# Substitutions in a nanobody against an Alicyclobacillus DUF4406 protein

The target was a DUF4406 domain-containing protein from Alicyclobacillus.

Target sequence: MKCIYLSGPMTGLPHGNRPAFLEAAQSLRARGFRVINPAEYGSPEDDWYAAMRRDIRMLMDADAVVTLPGWERSRGARLEVYVACQLNMPVYTLTACLRAAEEDLAKAPAIQLSLEL

Starting nanobody, numbered sequentially along the chain: DVQLVESGGGLVQPGGSLRLSCVASGFTFSKYDMGWVRQAPGKGLEWVSDILPNGFIIYADSVKGRFAISRDNAKNTLYLQMNRLKPEDTAVYYCARHSDGPGDDVLDSIDIAGQGTQVTVSS

Structure prediction before any mutation:
Amino acid sequence: MKCIYLSGPMTGLPHGNRPAFLEAAQSLRARGFRVINPAEYGSPEDDWYAAMRRDIRMLMDADAVVTLPGWERSRGARLEVYVACQLNMPVYTLTACLRAAEEDLAKAPAIQLSLEL
Amino acid sequence: DVQLVESGGGLVQPGGSLRLSCVASGFTFSKYDMGWVRQAPGKGLEWVSDILPNGFIIYADSVKGRFAISRDNAKNTLYLQMNRLKPEDTAVYYCARHSDGPGDDVLDSIDIAGQGTQVTVSS
């Protein structure tokens, strides 16, 4: 029912960090989420700017973002999270999302940006 | 010349606090992503936190909730408030400026860093 976009580091990691994305997607799909997994598209050889344009298009089709560990160090993931927050899309960590799928996702803590305190 | 000068390091006991400062010169401070990285003895660089011109603040998991980054564009100064310090926070802390580039890992975008300031957390 709820469509989730996976955001996390890919470029520069072993195998493009694809195993972490696939495992996360599998776990979330097993819990009934529809998952847009950017690691299932494109190639490790893709230009970073071209890959980001494709990924942002896919992000726009989701209801929420789920972040993988290490997203904080990824320029691409940071941009996806920032866009999601500015468009009032909820952003969750993978752990919070998986925990909430056993109860109620609406109760899961969402990531909040520290913009101008 | 572009310069970043850190200060405010020192020796503190576990659970203590320190406030680091970084004074920037030679560039338009307000236009750059700025942040802190650290290097523990015998270790590589570890990213700590960044603050972007648009106000977006990001922290490494290891410091989230304990550290607070801020900037004062009128004074060309970057700050890091460090609370509830742990022995594993012991490191040289560097003020860093990021440039644009095609790399995804934020450590690869650092083009200028300061001399560093030593933080030691020990009983």
């Amino acid at each position: 029912m709820k469509c989730i976009y996976l955001s996390g580091p890919m470029t520069g990691l072993p195998h493009g960090n694809r195993p972490a994305f696939l495992e996360a997607a599998q776990s979330l799909r097993a819990r009934g989420f529809r998952v847009i997994n950017p690691a299932e598209y494109g190639s490790p050889e893709d230009d970073w700017y071209a890959a980001m344009r494709r990924d942002i298009r896919m992000l726009m089709d989701a209801d929420a973002v789920v972040t993988l560990p290490g997203w904080e160090r990824s320029r691409g993931a940071r941009l996806e999270v920032y866009v999601a927050c500015q468009l009032n899309m909820p952003v969750y960590t993978l752990t919070a999302c998986l925990r909430a799928a056993e109860e109620d996702l609406a109760k899961a803590p969402a990531i909040q940006l520290s913009l101008e305190l | 010349d572009v310069q970043l000068v850190e200060s405010g390091g020192g020796l503190v006991q576990p659970g203590g606090s320190l406030r680091l400062s970084c004074v920037a010169s030679g560039f338009t401070f307000s236009k750059y992503d700025m942040g802190w990285v650290r290097q523990a003895p015998g270790k590589g660089l570890e990213w700590v936190s960044d603050i972007l011109p648009n106000g977006f603040i990001i922290y490494a998991d290891s410091v989230k909730g304990r550290f607070a980054i801020s900037r004062d564009n009128a004074k060309n100064t970057l700050y890091l408030q460090m609370n509830r310090l742990k022995p594993e926070d012991t490191a040289v802390y560097y003020c860093a400026r990021h440039s644009d580039g095609p790399g995804d890992d934020v450590l690869d975008s650092i083009d200028i860093a300061g001399q560093g300031t030593q933080v030691t957390v020990s009983s």

Every structure and outcome here came from computational prediction, and none was measured in a laboratory.

## Design 1: p.Phe56Ile and p.Asp104Tyr

When p.Phe56Ile and p.Asp104Tyr were applied to the starting nanobody, predicted binding fell sharply. Binder Phe56 had rested against target Arg78, Tyr82, Leu113 and Leu115, while binder Asp104 had hydrogen-bonded to target Trp48, Ser74, Arg75 and Gly76. A bulky tyrosine may have disrupted that polar network, but the variant could not be placed reliably, and neither substitution was tested alone. Both were dropped.

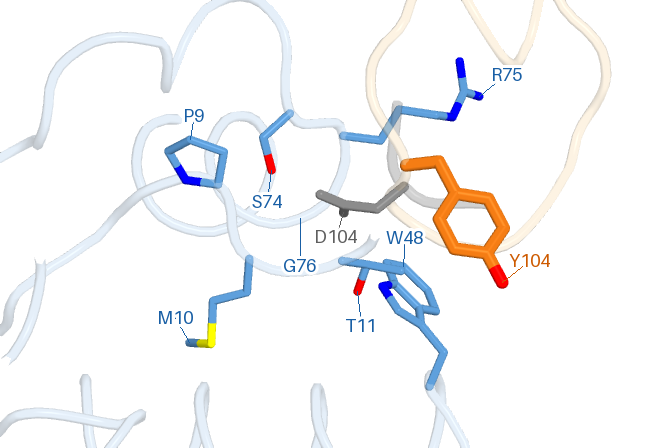
Binder p.Asp104Tyr, with the old side chain gray, the new one orange, and target residues including Trp48, Ser74 and Arg75 blue. Only one of the repeated predictions is pictured each time, with dashes for its possible hydrogen bonds; some don't hold up in repeat predictions, and the text doesn't count them.

## Design 2: p.Gly101Glu and p.Asp105Lys

The variant carrying p.Gly101Glu and p.Asp105Lys was predicted to bind less strongly than the starting nanobody. Binder residue 101 kept its backbone hydrogen bond to target Arg75, but residue 105 lost its salt bridge to target Arg73. The bridge from binder Lys64 to target Glu72 also disappeared. Putting a positive charge near an arginine plausibly contributed, and the pair was discarded.

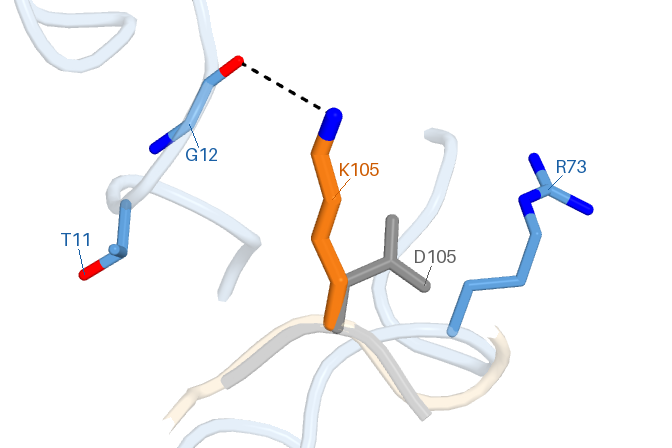
Binder p.Asp105Lys with target Thr11, Gly12 and Arg73.

## Design 3: p.Gly55Val and p.Val106Glu

For p.Gly55Val with p.Val106Glu, the predicted outcome was a large loss of affinity. Binder Gly55 had only grazed the target, whereas Val106 had lain against target Arg73 and Arg78 and shared a backbone hydrogen bond with Arg73. Glutamate may have suited that packing role poorly, although no dependable structure emerged to check this. The starting nanobody remained the best design so far.

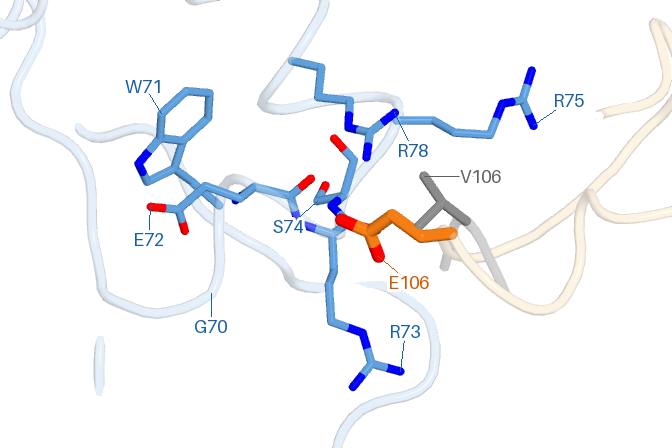
Binder p.Val106Glu, overlaid on the earlier design's pose, with target Glu72, Arg73 and Arg78.

## Design 4: p.Phe56Met and p.Ile58Val

Grafting p.Phe56Met and p.Ile58Val onto the starting nanobody improved its predicted grip. Binder Met56 retained contact with target Arg78 and Leu113 and exchanged Tyr82 and Leu115 for Trp71 and Val81. Binder Val58 stayed against target Glu72 and touched Trp71 instead of Arg78. Farther away, binder Pro102 gained contact with target Tyr49.

Flexible methionine beside a smaller valine may have fitted this helical surface better, though their contributions could not be separated. Both were carried forward.

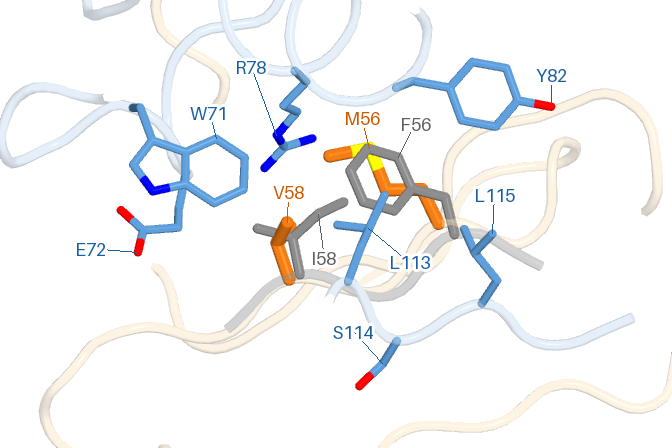
Binder p.Phe56Met and p.Ile58Val with target Trp71, Glu72, Arg78, Tyr82 and Leu113.

## Design 5: p.Pro53Thr and p.Ile57Leu

With p.Pro53Thr and p.Ile57Leu added to the best design so far, predicted binding went up. Binder residue 53 made no lasting target contact before or after, and Leu57 kept isoleucine's packing and backbone hydrogen bond with target Ser114. The gains lay nearby, where binder Leu52 met target Arg78 and binder Met56 reached target Tyr82, suggesting an indirect adjustment of the loop. Both substitutions were kept.

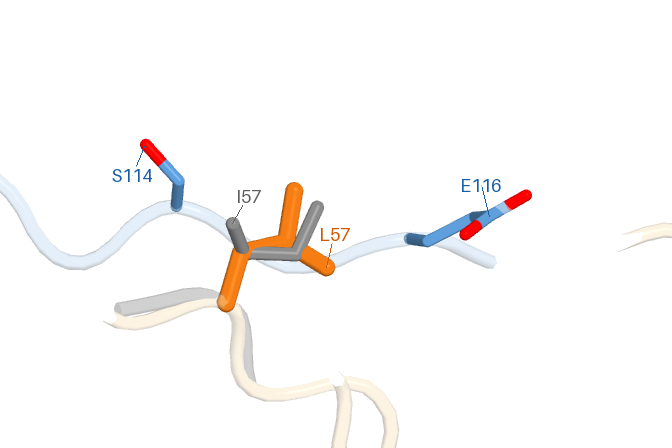
Binder p.Ile57Leu with target Ser114 and Glu116.

## Design 6: p.Asp105Glu and p.Val106Gln

The p.Asp105Glu and p.Val106Gln variant was expected to bind far less strongly than the best design so far. Binder Glu105 touched target Arg73 without aspartate's salt bridge, and binder Gln106 lost valine's hold on target Arg73 and Arg78. Neighboring hydrogen bonds to target Arg75 and Trp48 also vanished. Preserving charge was apparently not enough in this loop, and neither substitution was retained.

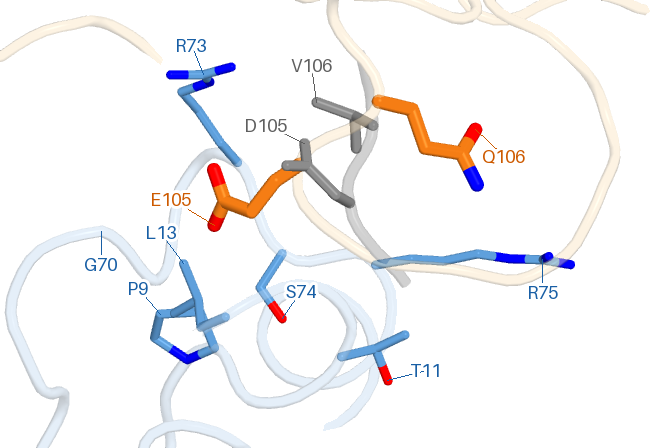
Binder p.Asp105Glu and p.Val106Gln with target Thr11, Arg73, Ser74 and Arg75.

## Design 7: p.Gly101Ser

For p.Gly101Ser, the prediction was essentially no change in affinity. Serine, like glycine, hydrogen-bonded to target Arg75 through its backbone, which probably explained why the added side chain mattered little. The binder kept Gly101.

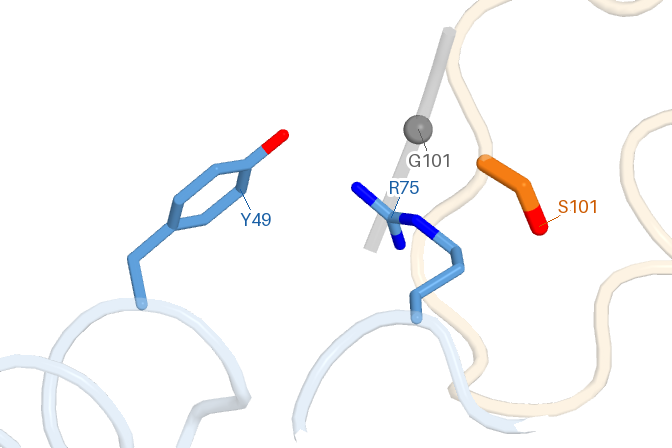
Binder p.Gly101Ser with target Tyr49 and Arg75.

## Design 8: p.Leu52Tyr and p.Gly55Trp

Introducing p.Leu52Tyr and p.Gly55Trp greatly loosened the modelled grip. Binder Tyr52 added a hydrogen bond to target Arg78, but binder Trp55 leaned on target Glu116 without the backbone hydrogen bond that glycine had by then formed. Binder Met56 also lost contact with target Trp71 and Arg78. The two large rings may have displaced their neighbors, and the pair was set aside.

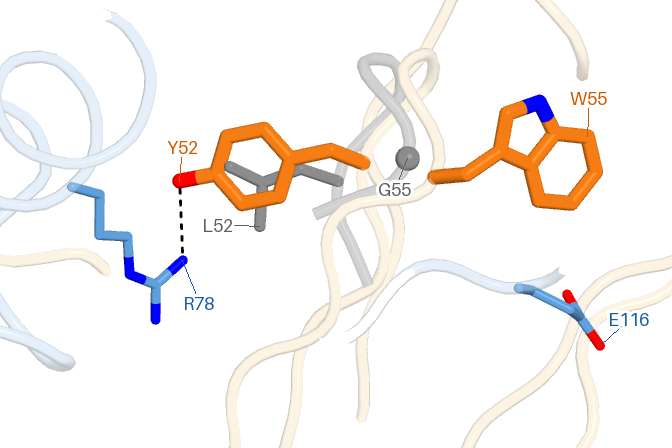
Binder p.Leu52Tyr and p.Gly55Trp with target Arg78 and Glu116.

## Design 9: p.Asp50Gln

When p.Asp50Gln was applied, predicted binding went down. Binder Asp50 had packed against target Arg78 and formed a salt bridge with it, whereas neutral glutamine offered only a hydrogen bond. Although nearby contacts shifted too, this single substitution suggested that the charge pairing mattered. Asp50 stayed.

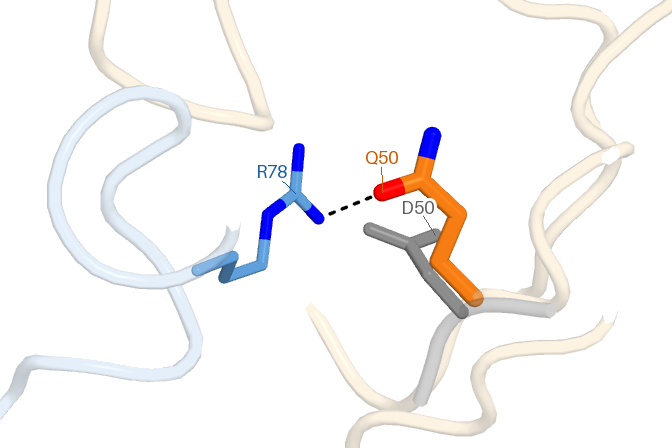
Binder p.Asp50Gln with target Arg78.

## Design 10: p.Leu52Gln and p.Val58Glu

The variant with p.Leu52Gln and p.Val58Glu was computed to bind much more weakly than the best design so far. Binder Leu52 had contacted target Arg78, and binder Val58 had contacted target Trp71 and Glu72. No reliable pose was found, but lost hydrophobic packing and repulsion from target Glu72 were plausible causes. Both substitutions were dropped.

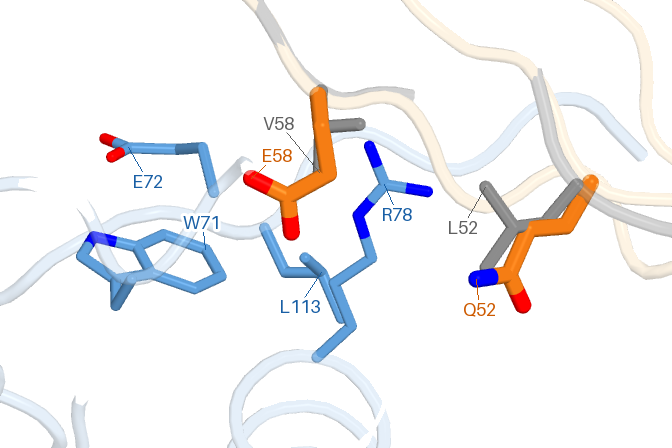
Binder p.Leu52Gln and p.Val58Glu, overlaid on the earlier design's pose, with target Trp71, Glu72 and Arg78.

## Design 11: p.Asn54Val and p.Gly55Asn

For p.Asn54Val with p.Gly55Asn, a loss of affinity was predicted. Binder residue 54 still touched target Tyr82. Binder Asn55 hydrogen-bonded to the backbone of target Glu116, replacing glycine's backbone-to-backbone bond, while binder Leu52 slipped off target Arg78. Glycine may have allowed a more favorable turn, though the pairing left that uncertain. Neither substitution was kept.

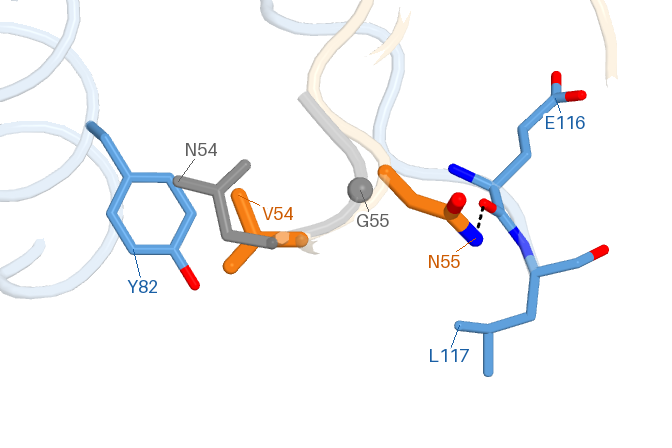
Binder p.Asn54Val and p.Gly55Asn with target Tyr82, Glu116 and Leu117.

## Design 12: p.Leu52Val and p.Gly101Arg

Grafting on p.Leu52Val and p.Gly101Arg left the predicted grip about the same. Binder Val52 and Arg101 only brushed target Arg78 and Arg75, respectively, giving up the earlier packing and backbone hydrogen bond. Target Arg75 instead gained a salt bridge with binder Asp33 and a hydrogen bond from the backbone of binder Ser99. Gains and losses may have cancelled, and the pair was not adopted.

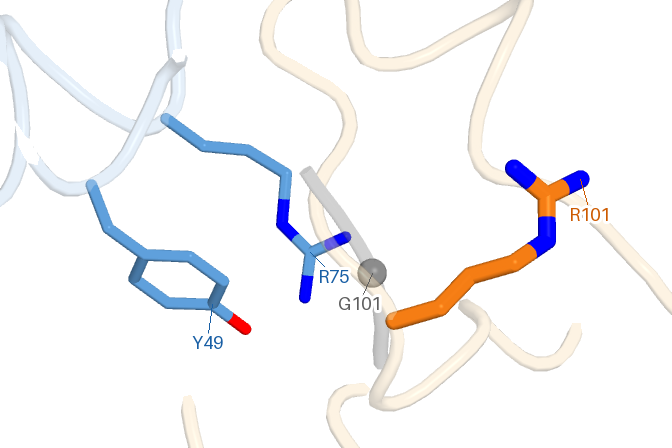
Binder p.Gly101Arg with target Tyr49 and Arg75.

## Design 13: p.Gly103Ile

Once p.Gly103Ile was applied, predicted binding rose. Isoleucine kept glycine's backbone hydrogen bond to target Arg75, so its own contacts did not explain the gain. However, binder Pro102 and Asp104 now packed against target Trp48, and binder Val58 traded target Trp71 for Arg78. The branched side chain may have steadied its loop in a useful shape. It was carried forward.

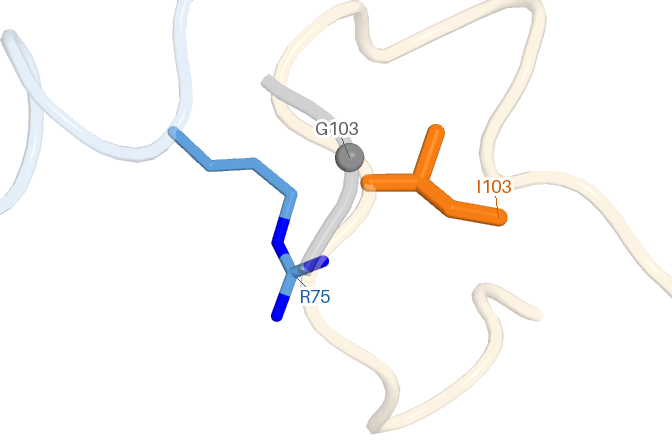
Binder p.Gly103Ile with target Arg75.

## Design 14: p.Asp50Tyr and p.Asp104Thr

The p.Asp50Tyr and p.Asp104Thr variant was predicted to bind far less strongly than the best design so far. It replaced both the salt-bridge partner of target Arg78 and the aspartate bonded to target Trp48, Ser74, Arg75 and Gly76. Either loss could have been responsible, and the modelled complex was too uncertain to inspect. Both aspartates stayed.

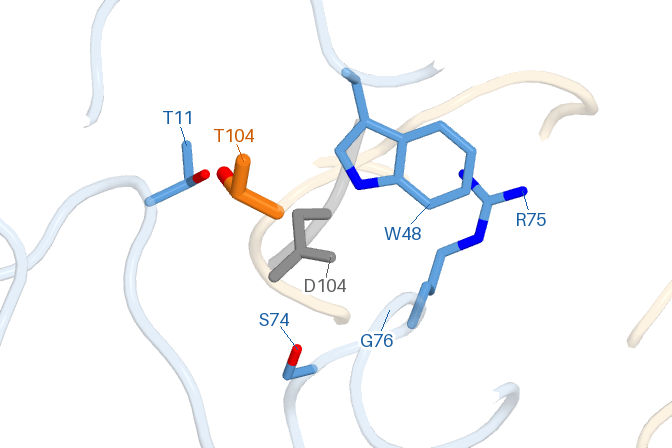
Binder p.Asp104Thr, overlaid on the earlier design's pose, with target Trp48, Ser74, Arg75 and Gly76.

## Design 15: p.Val58Asp and p.Asp100Trp

For p.Val58Asp with p.Asp100Trp, the computed outcome was a steep loss of affinity. Binder Val58 had sat against target Glu72 and Arg78, while binder Asp100 had only skimmed target Tyr49 and Arg75. As in design 10, an acid near target Glu72 may have been repelled, but without a trustworthy pose, tryptophan's bulk could not be excluded. The pair was discarded.

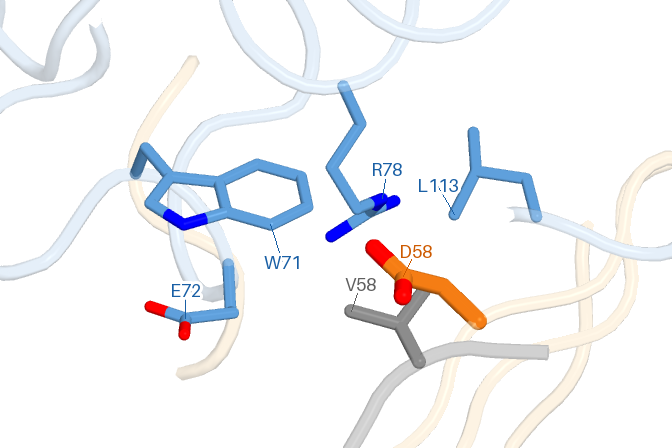
Binder p.Val58Asp with target Trp71, Glu72, Arg78 and Leu113.

## Design 16: p.Pro102Phe and p.Ser109Asp

Adding p.Pro102Phe and p.Ser109Asp loosened the predicted grip. Binder Phe102 touched target Trp48 and Tyr49 as proline had, and binder Asp109 turned serine's contact with target Arg75 into a salt bridge. Yet binder Val58 lost its packing against target Glu72 and Arg78, perhaps outweighing the new bridge. Neither substitution was retained.

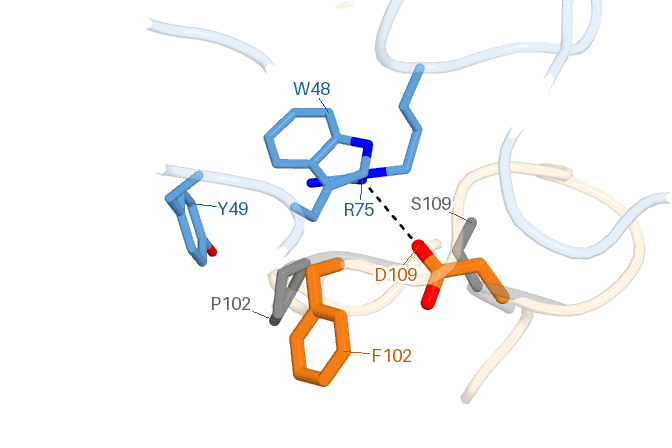
Binder p.Pro102Phe and p.Ser109Asp with target Trp48, Tyr49 and Arg75.

## The final design and what the predictions favored

Design 13 was the best overall, with far stronger predicted binding than the start. It combined p.Pro53Thr, p.Phe56Met, p.Ile57Leu, p.Ile58Val and p.Gly103Ile.

Final sequence: DVQLVESGGGLVQPGGSLRLSCVASGFTFSKYDMGWVRQAPGKGLEWVSDILTNGMLVYADSVKGRFAISRDNAKNTLYLQMNRLKPEDTAVYYCARHSDGPIDDVLDSIDIAGQGTQVTVSS

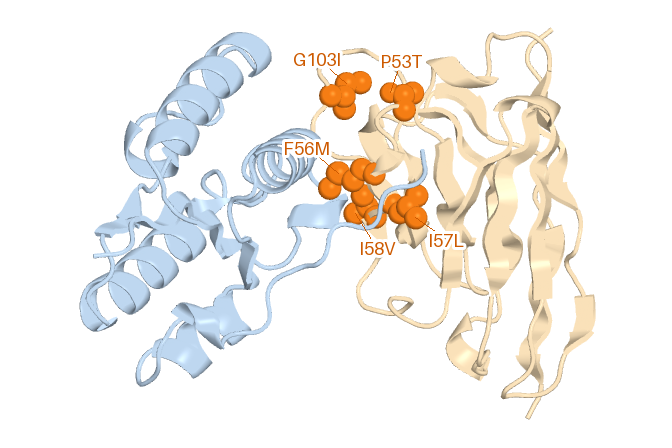
The whole final complex, with the target pale blue, the binder pale orange, and side chains that differ from the start as orange spheres.

The predictions favored a binder that met the target's arginines with both charge and packing. Binder Asp50 supplied the acid for target Arg78, with hydrophobic Leu52, Met56, Val58 and Val106 from the binder gathered around it. In the long binder loop, the favored arrangement was Pro102 against target Trp48 and Tyr49, a branched Ile103, and a short, hydrogen-bonding Asp104. Binder Gly55 and Leu57 held the target's tail through their backbones, while binder position 101 tolerated some variety.

The predictions disfavored removing the acid at binder position 50. On the less certain evidence of paired substitutions, they also disfavored acids at 58, any tested replacement of Gly55 or Asp104, lysine or glutamate at 105, and longer polar side chains at 106. A new hydrogen bond or salt bridge was no guarantee of better predicted binding when existing packing was lost.